# Fitting a minibinder to a DjlA N-terminal domain-containing protein

The target is a co-chaperone DjlA N-terminal domain-containing protein from Flavobacteriales, or possibly one domain of it. Its binding site is a largely helical surface of hydrophobic side chains, accompanied by glutamates, arginines and other polar residues.

Target sequence: MKSEQANWTKSELQTYILLLCANADSIETEEEIGLIKTKTNKEIFDKMYQEFSADTEEESLEKIQDNLVELEYSHKELTELRREMFEVFFSDKKFSMMENTLDKILDNILY

Starting minibinder, 80 residues: SMLMIILVLGVKLYAKQLNPDLYRRAVKQANKVFKDPSVKNLEELLKIFEEAKEKHKDDPDIMEGLYILEAMAKAAIANQ

This is the structural model for those sequences.
Amino acid sequence: MKSEQANWTKSELQTYILLLCANADSIETEEEIGLIKTKTNKEIFDKMYQEFSADTEEESLEKIQDNLVELEYSHKELTELRREMFEVFFSDKKFSMMENTLDKILDNILY
Amino acid sequence: SMLMIILVLGVKLYAKQLNPDLYRRAVKQANKVFKDPSVKNLEELLKIFEEAKEKHKDDPDIMEGLYILEAMAKAAIANQ
């Protein structure tokens, strides 16, 4: 059967990471879940949600790191993954907590 | 916590763009934060981000990532 090493597709890894980001403060929102669902299909979402819910924090980190090593991401794919990860993390709840820092980022980019 | 995992992943994904010495130091410190999420360890991580901001000041993509990582680390301190 499957080894203890991760054997996810890129879509499964992405979905898992986004679920982690949506649960950063232990409160999932319908907006965050809805956003994730637009990026994947029901079969992948349901599979990864069940796996995520059963994993410990250490297991989650290990699986993500192992799959990032095994999957050969292009530079463009990594850039997109980072952007999507932070989009969920900076969603409505997280954005309101970090509003001043986001303003500083925008000022620095424009300056 | 989940915030610590996100911070460690963010460092590993974003810090690859830094010069090799800063990358190595950021990853090492992020691993310490994961094992011991104390304010002291988080502040040491922030110092590495400040050094990286000075070194990469003219690269807007790198600077964006550093401000995002800074925001995550500061949120982690505030939640202690």

Every structure and effect on binding described here is computed, coming from a model that predicts the complex and scores its interface.

At the start, binder helix 1 lies against target Leu20, Leu61, Leu68 and Phe89, while helix 4 meets target Phe86, Met98 and Ile109. Mutations are always in the binder. Each mutant is built from and compared with the template, the best design so far.

## The two contact helices

What does Glu64Tyr/Tyr67Phe do in helix 4? It is predicted to be neutral, so the template stays. Binder position 64 gives up its contact with target Ile109, while position 67, which only grazed target Ile105, now rests against both isoleucines. The gain may offset the loss.

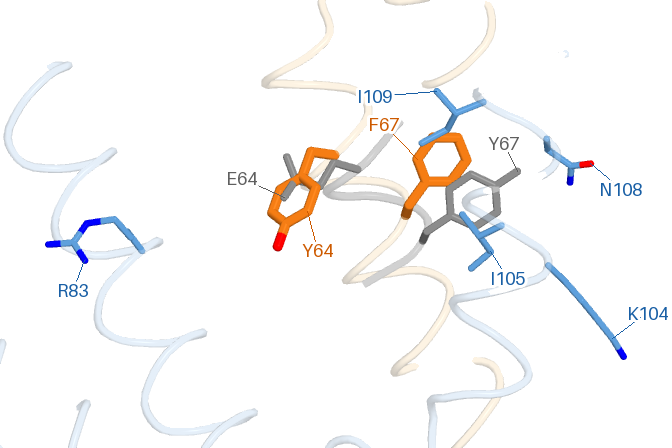
Glu64Tyr/Tyr67Phe near target Arg83, Ile105 and Ile109, with old side chains gray, new ones orange and target residues blue. Only one of the repeated predictions is pictured each time, with dashes for its possible hydrogen bonds; the text follows the consensus of the predictions, so the two can differ.

How does Leu3Asn/Ile6Trp fare in helix 1? This mutant is inferior by the score. In the template, both residues touch target Phe89, and binder Ile6 also meets target Leu20 and Ala24. The mutant cannot be placed reliably, so crowding by the bulky tryptophan is only a plausible explanation.

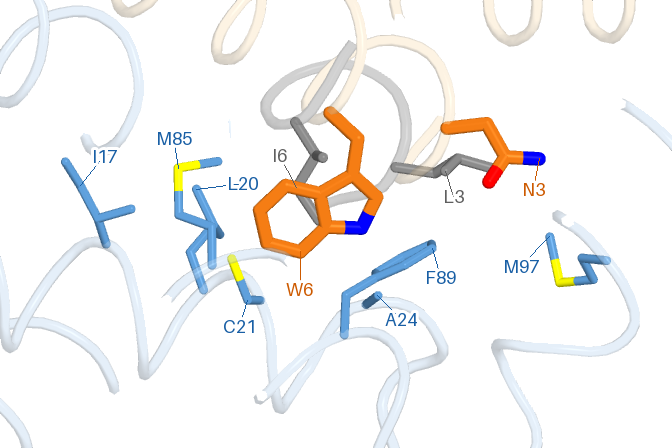
Leu3Asn/Ile6Trp with target Leu20, Ala24, Met85 and Phe89.

What about Leu9Glu/Phe34Tyr? The pair is predicted to be deleterious. Binder Leu9 normally lies against target Leu61 and Ile64, and binder Phe34, in helix 2, against target Glu58 and Leu61. No dependable arrangement emerges for the mutant. Burying a carboxylate is probably costly, though the tyrosine could contribute.

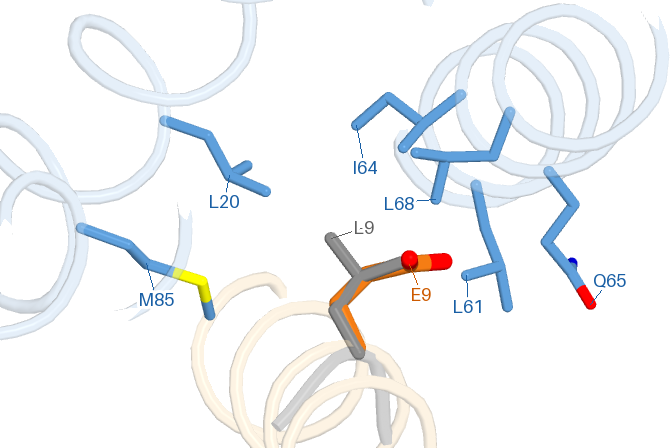
Leu9Glu, laid onto the template's pose, with target Leu20, Leu61 and Ile64.

Does Ser1Asn/Ile68Phe make a difference? By the score it is equivalent to the template. Binder residue 1 still hydrogen-bonds to target Glu57 through its backbone, which needs no particular side chain. The phenylalanine adds target Met85 to the existing Phe86 contact, but binder Tyr14 and Met72 lose touch with that same Phe86.

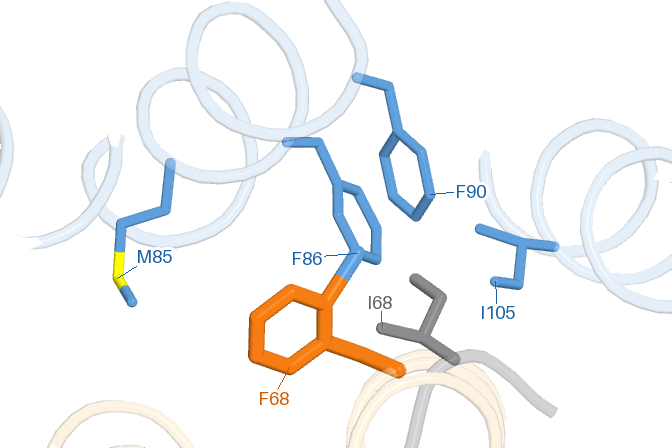
Ile68Phe with target Met85, Phe86, Phe90 and Ile105.

What follows from Leu9Ile/Leu13Glu? The prediction is deleterious, and the mutant's placement is uncertain. The original leucines cover target Leu61, Ile64, Leu68 and Arg82. Glutamate might pair with the arginine, but would likely be a poor neighbor for target Leu68. The isoleucine's share cannot be separated.

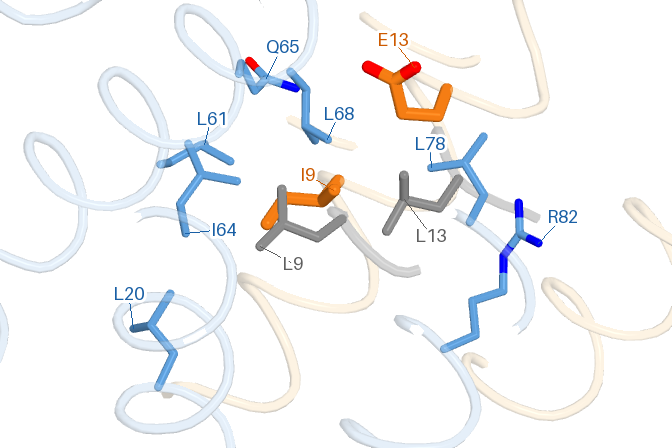
Leu9Ile/Leu13Glu with target Leu61, Ile64, Leu68 and Arg82.

## The binder's N-terminal end and its surroundings

Where does Leu3Tyr/Ile5Thr rank? It is superior by the score and becomes the template. The tyrosine keeps leucine's contact with target Phe89 and extends to Met98. The threonine still touches target Leu20 and Leu61, and its hydroxyl can hydrogen-bond to target Glu57, which isoleucine merely leaned on. Farther along, binder Lys16 and Gln17 gain hydrogen bonds to the target's Leu68 backbone and His75, respectively. Either mutation, or both, may be responsible.

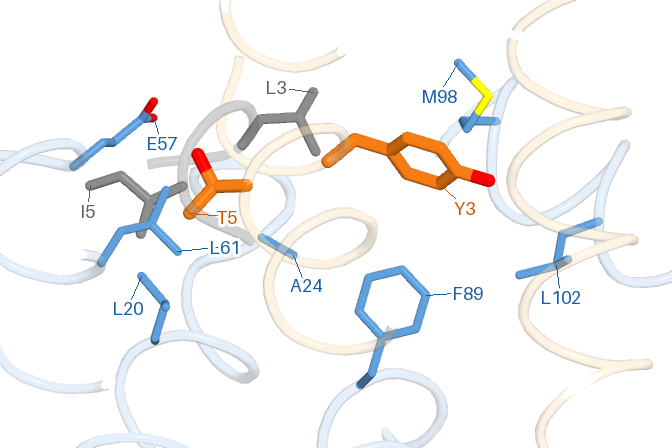
Leu3Tyr/Ile5Thr with target Leu20, Glu57, Phe89 and Met98.

What happens with Tyr3Asn/Ala71Ser? The change is predicted to be neutral. Binder position 3 lets go of target Phe89 and Met98, and position 71, in helix 4, loses its close fit to target Ile105 and Leu106. Both polar replacements only brush the surface. The binder shifts, however, and new contacts from its Val8 and Leu13 may compensate.

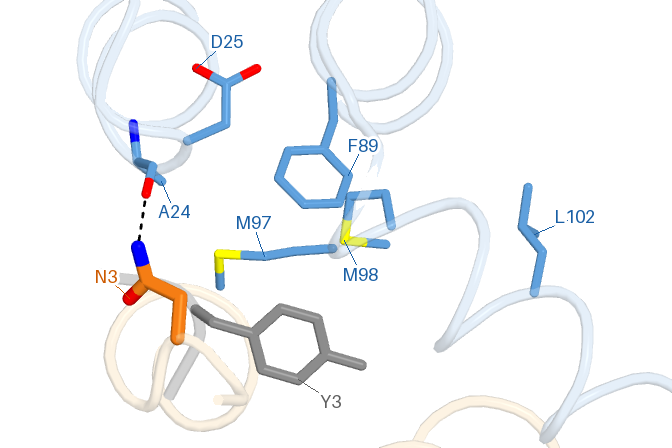
Tyr3Asn with target Ala24, Asp25, Phe89 and Met98.

How does Met2Arg/Asn79Trp, altering both ends of the binder, compare? It is level with the template by the score. Arginine forms a salt bridge with target Glu57 but lacks methionine's contacts with target Leu20 and Asn23. Tryptophan stays on target Met98, giving up asparagine's contact with Met97 and hydrogen bond to Thr101.

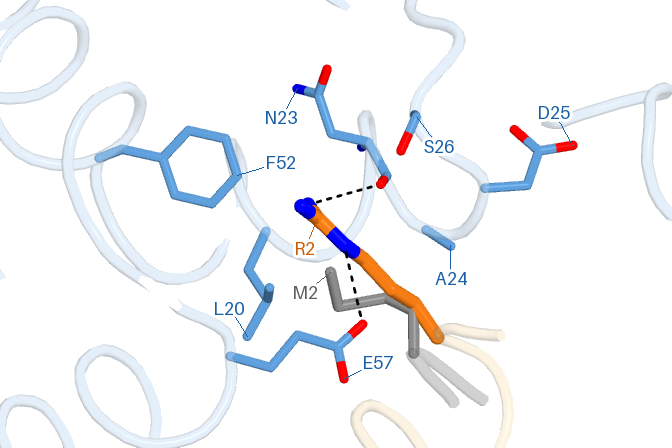
Met2Arg with target Leu20, Asn23, Ala24 and Glu57.

And Phe49Leu/Asn79Gln? This pair is predicted to be neutral. Binder position 49, in helix 3, makes no lasting contact with the target in either form. Glutamine retains an amide and the hydrogen bond to target Thr101, along with the contact to Met98, so little changes chemically.

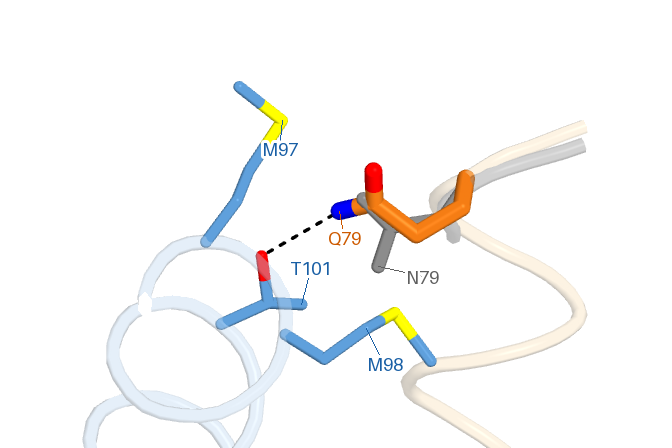
Asn79Gln with target Met97, Met98 and Thr101.

What is the effect of Met2Arg/Leu9Val? It is predicted to be strongly beneficial, and both mutations are carried forward. Here arginine keeps all of methionine's partners, adds target Phe52, and hydrogen-bonds to target Ser26 and the Asn23 backbone. Its own backbone pairs with that of target Ala24. Valine touches target Ile17, Ile64 and Met85, just as leucine did, while binder Ile6, Val8 and Leu13 gain contacts. Since arginine brought no gain alongside Asn79Trp, the smaller valine may let helix 1 settle more closely, although neither mutation is tested alone.

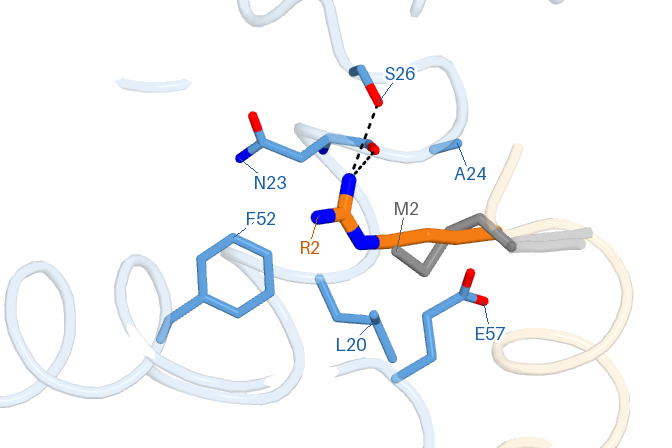
Met2Arg with target Asn23, Ala24, Ser26, Phe52 and Glu57.

What comes of Arg2Ala/Leu69Val? The result is inferior by the score. Alanine touches target Ala24 and makes a backbone hydrogen bond to Glu57, but the bonds to target Asn23, Ala24 and Ser26 vanish. Binder Leu69 had only a glancing contact with target Phe86 to lose, so removing the arginine is the likelier cause.

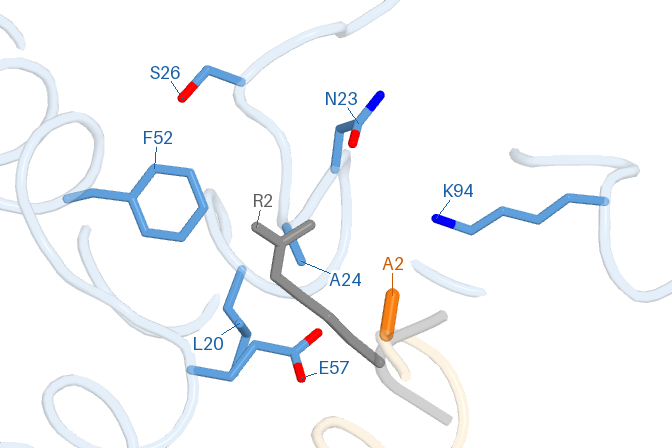
Arg2Ala with target Asn23, Ala24, Ser26 and Glu57.

## Around target Leu68, Arg82 and the neighboring helices

How does the interface respond to Lys16Tyr/Glu70Leu? The mutations are predicted to be deleterious. Lysine hydrogen-bonds to the backbone of target Leu68 and lies along Leu78. Tyrosine bonds to the target's Val69 backbone instead and leaves Leu78. Binder position 70 loses a faint contact with target Ile109, and binder Tyr14 loses its hydrogen bond to target Arg82. A flexible amine may suit this helix end better than a rigid ring.

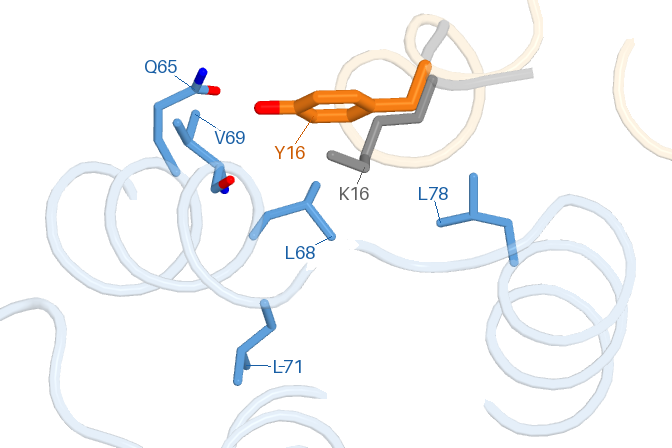
Lys16Tyr with target Leu68, Val69 and Leu78.

Does Leu13Ile/Gln17Leu move the ranking? It is predicted to be neutral and is not kept. Isoleucine holds target Leu68 and Leu81 but releases Arg82. The new leucine stays against target His75 and Leu78 without glutamine's hydrogen bonds to His75, Thr79 and Arg82. Those bonds seem either dispensable or offset in this pairing.

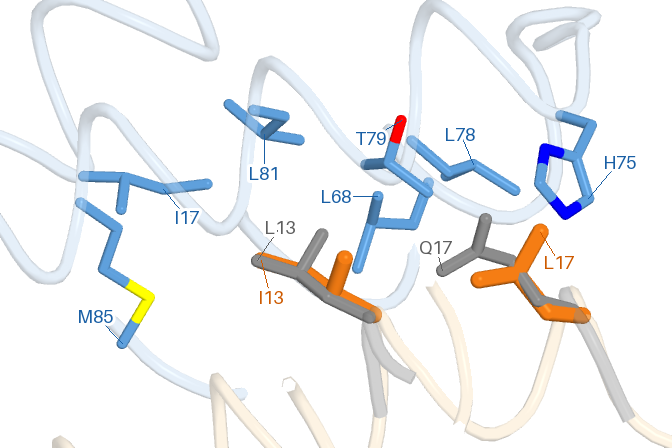
Leu13Ile/Gln17Leu with target Leu68, His75, Leu78 and Leu81.

Where does Tyr3Phe/Glu64Lys land? It is far inferior by the score. Phenylalanine preserves the contacts with target Phe89 and Met98 and adds Leu102. Lysine, however, breaks the salt bridge that binder Glu64 makes with target Arg83 in this template, and binder Gln17 loses part of its hold. Positive charge near the target's arginines is the likelier problem. The earlier neutral mutant containing Glu64Tyr introduced no such charge and had no bridge to lose.

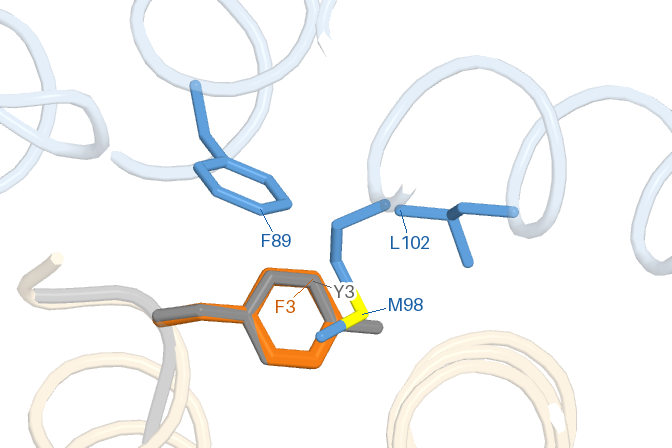
Tyr3Phe with target Phe89, Met98 and Leu102.

What should we expect of Asp61Leu/Leu69Ala? The prediction is neutral. Binder position 61 loses its salt bridge to target Arg83, but keeps its backbone hydrogen bond to Arg82 and now rests on target His75 as well as Thr79. That extra packing may compensate. The alanine forfeits only a marginal contact with target Phe86.

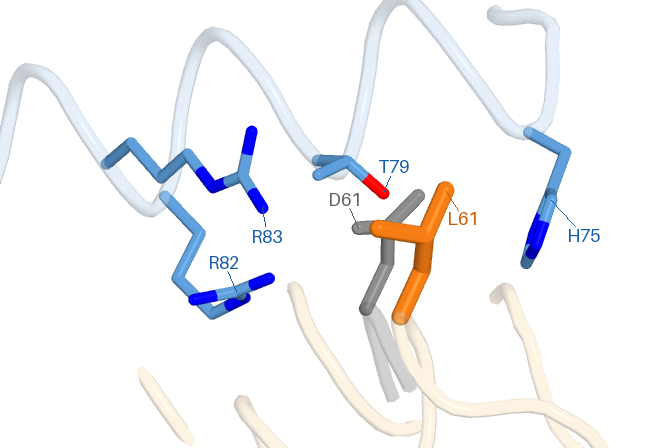
Asp61Leu with target His75, Thr79, Arg82 and Arg83.

How does Leu13Phe/Phe34Leu turn out? It is predicted to be strongly deleterious, with no trustworthy docking geometry. In the template, binder Leu13 fits among target Leu68, Leu81 and Arg82, and binder Phe34 covers target Glu57, Glu58 and Leu61. A ring may overfill the first site, or leucine underfill the second.

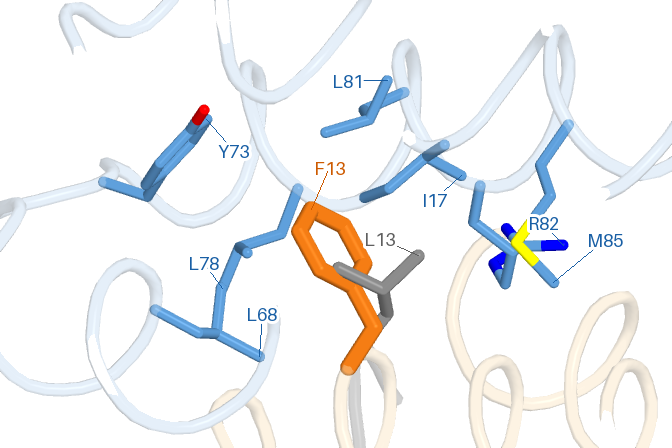
Leu13Phe with target Leu68, Leu78, Leu81 and Arg82.

What does Leu13Ile/Tyr14Val bring? This mutant is superior by the score and becomes the template. Isoleucine trades target Arg82 for Leu78 while keeping Leu68 and Leu81. Valine still touches target Arg82, without tyrosine's hydrogen bond to it or contact with Phe86. Binder Glu64, Tyr67 and Asn79 gain contacts along helix 4. Because Leu13Ile was neutral alongside Gln17Leu, the smaller residue at position 14 may be what helps, alone or together with isoleucine.

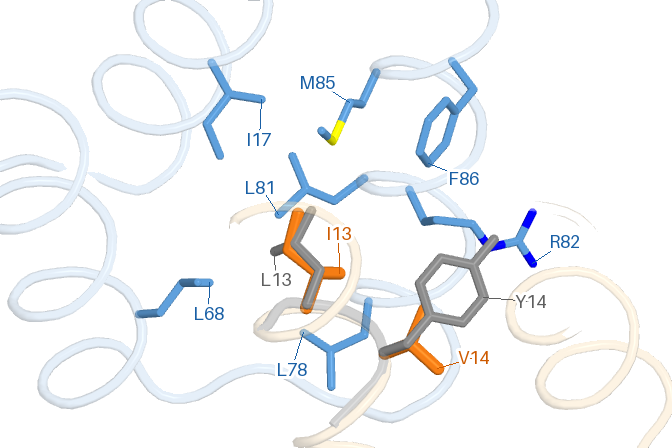
Leu13Ile/Tyr14Val with target Leu68, Leu78, Arg82 and Phe86.

What happens when helix 4 receives Tyr67Arg/Lys74Leu? The pair is predicted to be neutral, leaving the template unchanged. Arginine abandons tyrosine's contacts with target Ile109 and Leu110 and only skims Leu106. Leucine meets target Ile105 as lysine did. The contacts do not explain why the lost packing is tolerated.

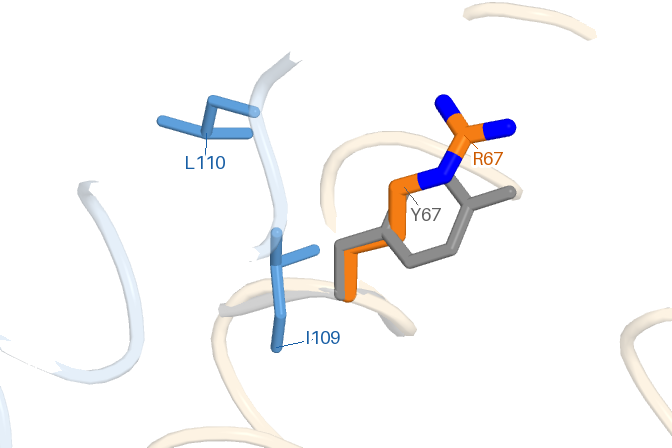
Tyr67Arg with target Ile109 and Leu110.

## The interface as a whole

The best design of the series carries Met2Arg/Leu3Tyr/Ile5Thr/Leu9Val/Leu13Ile/Tyr14Val. It is far superior to the start by the score, and its interface is predicted with confidence.

Its sequence: SRYMTILVVGVKIVAKQLNPDLYRRAVKQANKVFKDPSVKNLEELLKIFEEAKEKHKDDPDIMEGLYILEAMAKAAIANQ

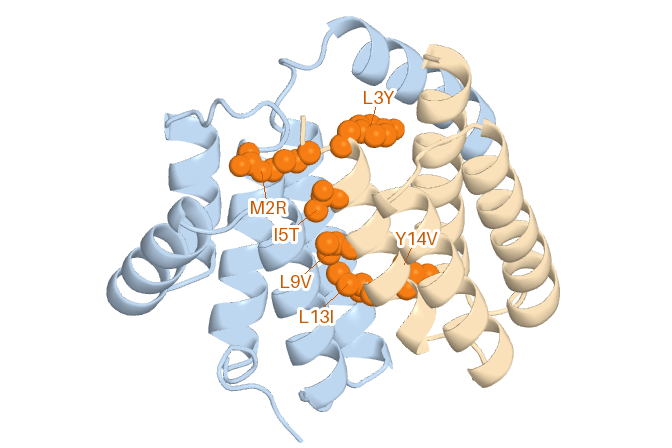
The whole complex, with the target pale blue, the binder pale orange and side chains that differ from the start as orange spheres.

The predictions favor a binder whose helix 1 lays compact hydrophobic side chains along the target: Ile6 against target Leu20 and Phe89, Val9 against target Ile17, Ile64 and Met85, and Ile13 among target Leu68, Leu78 and Leu81, with a small Val14 beside it. Binder Tyr3 and Phe34 extend this surface, though the ring at position 3 is not indispensable. Helix 4 covers target Phe86 with its Ile68 and Met72.

Around that core, the predictions favor matched polar groups: binder Arg2 at target Asn23 and Ala24, Thr5 at target Glu57, Lys16 at the target's Leu68 backbone, and Glu64 at target Arg82 and Arg83. Binder positions 1, 17, 61, 67, 74 and 79 tolerate the replacements tried.

Since mutations come in pairs, the cautions are inferences. The predictions favor keeping bulky rings out of binder positions 6, 13 and 16, acids out of 9 and 13, and positive charge out of 64, while leaving Phe34 in place and a long side chain at position 2.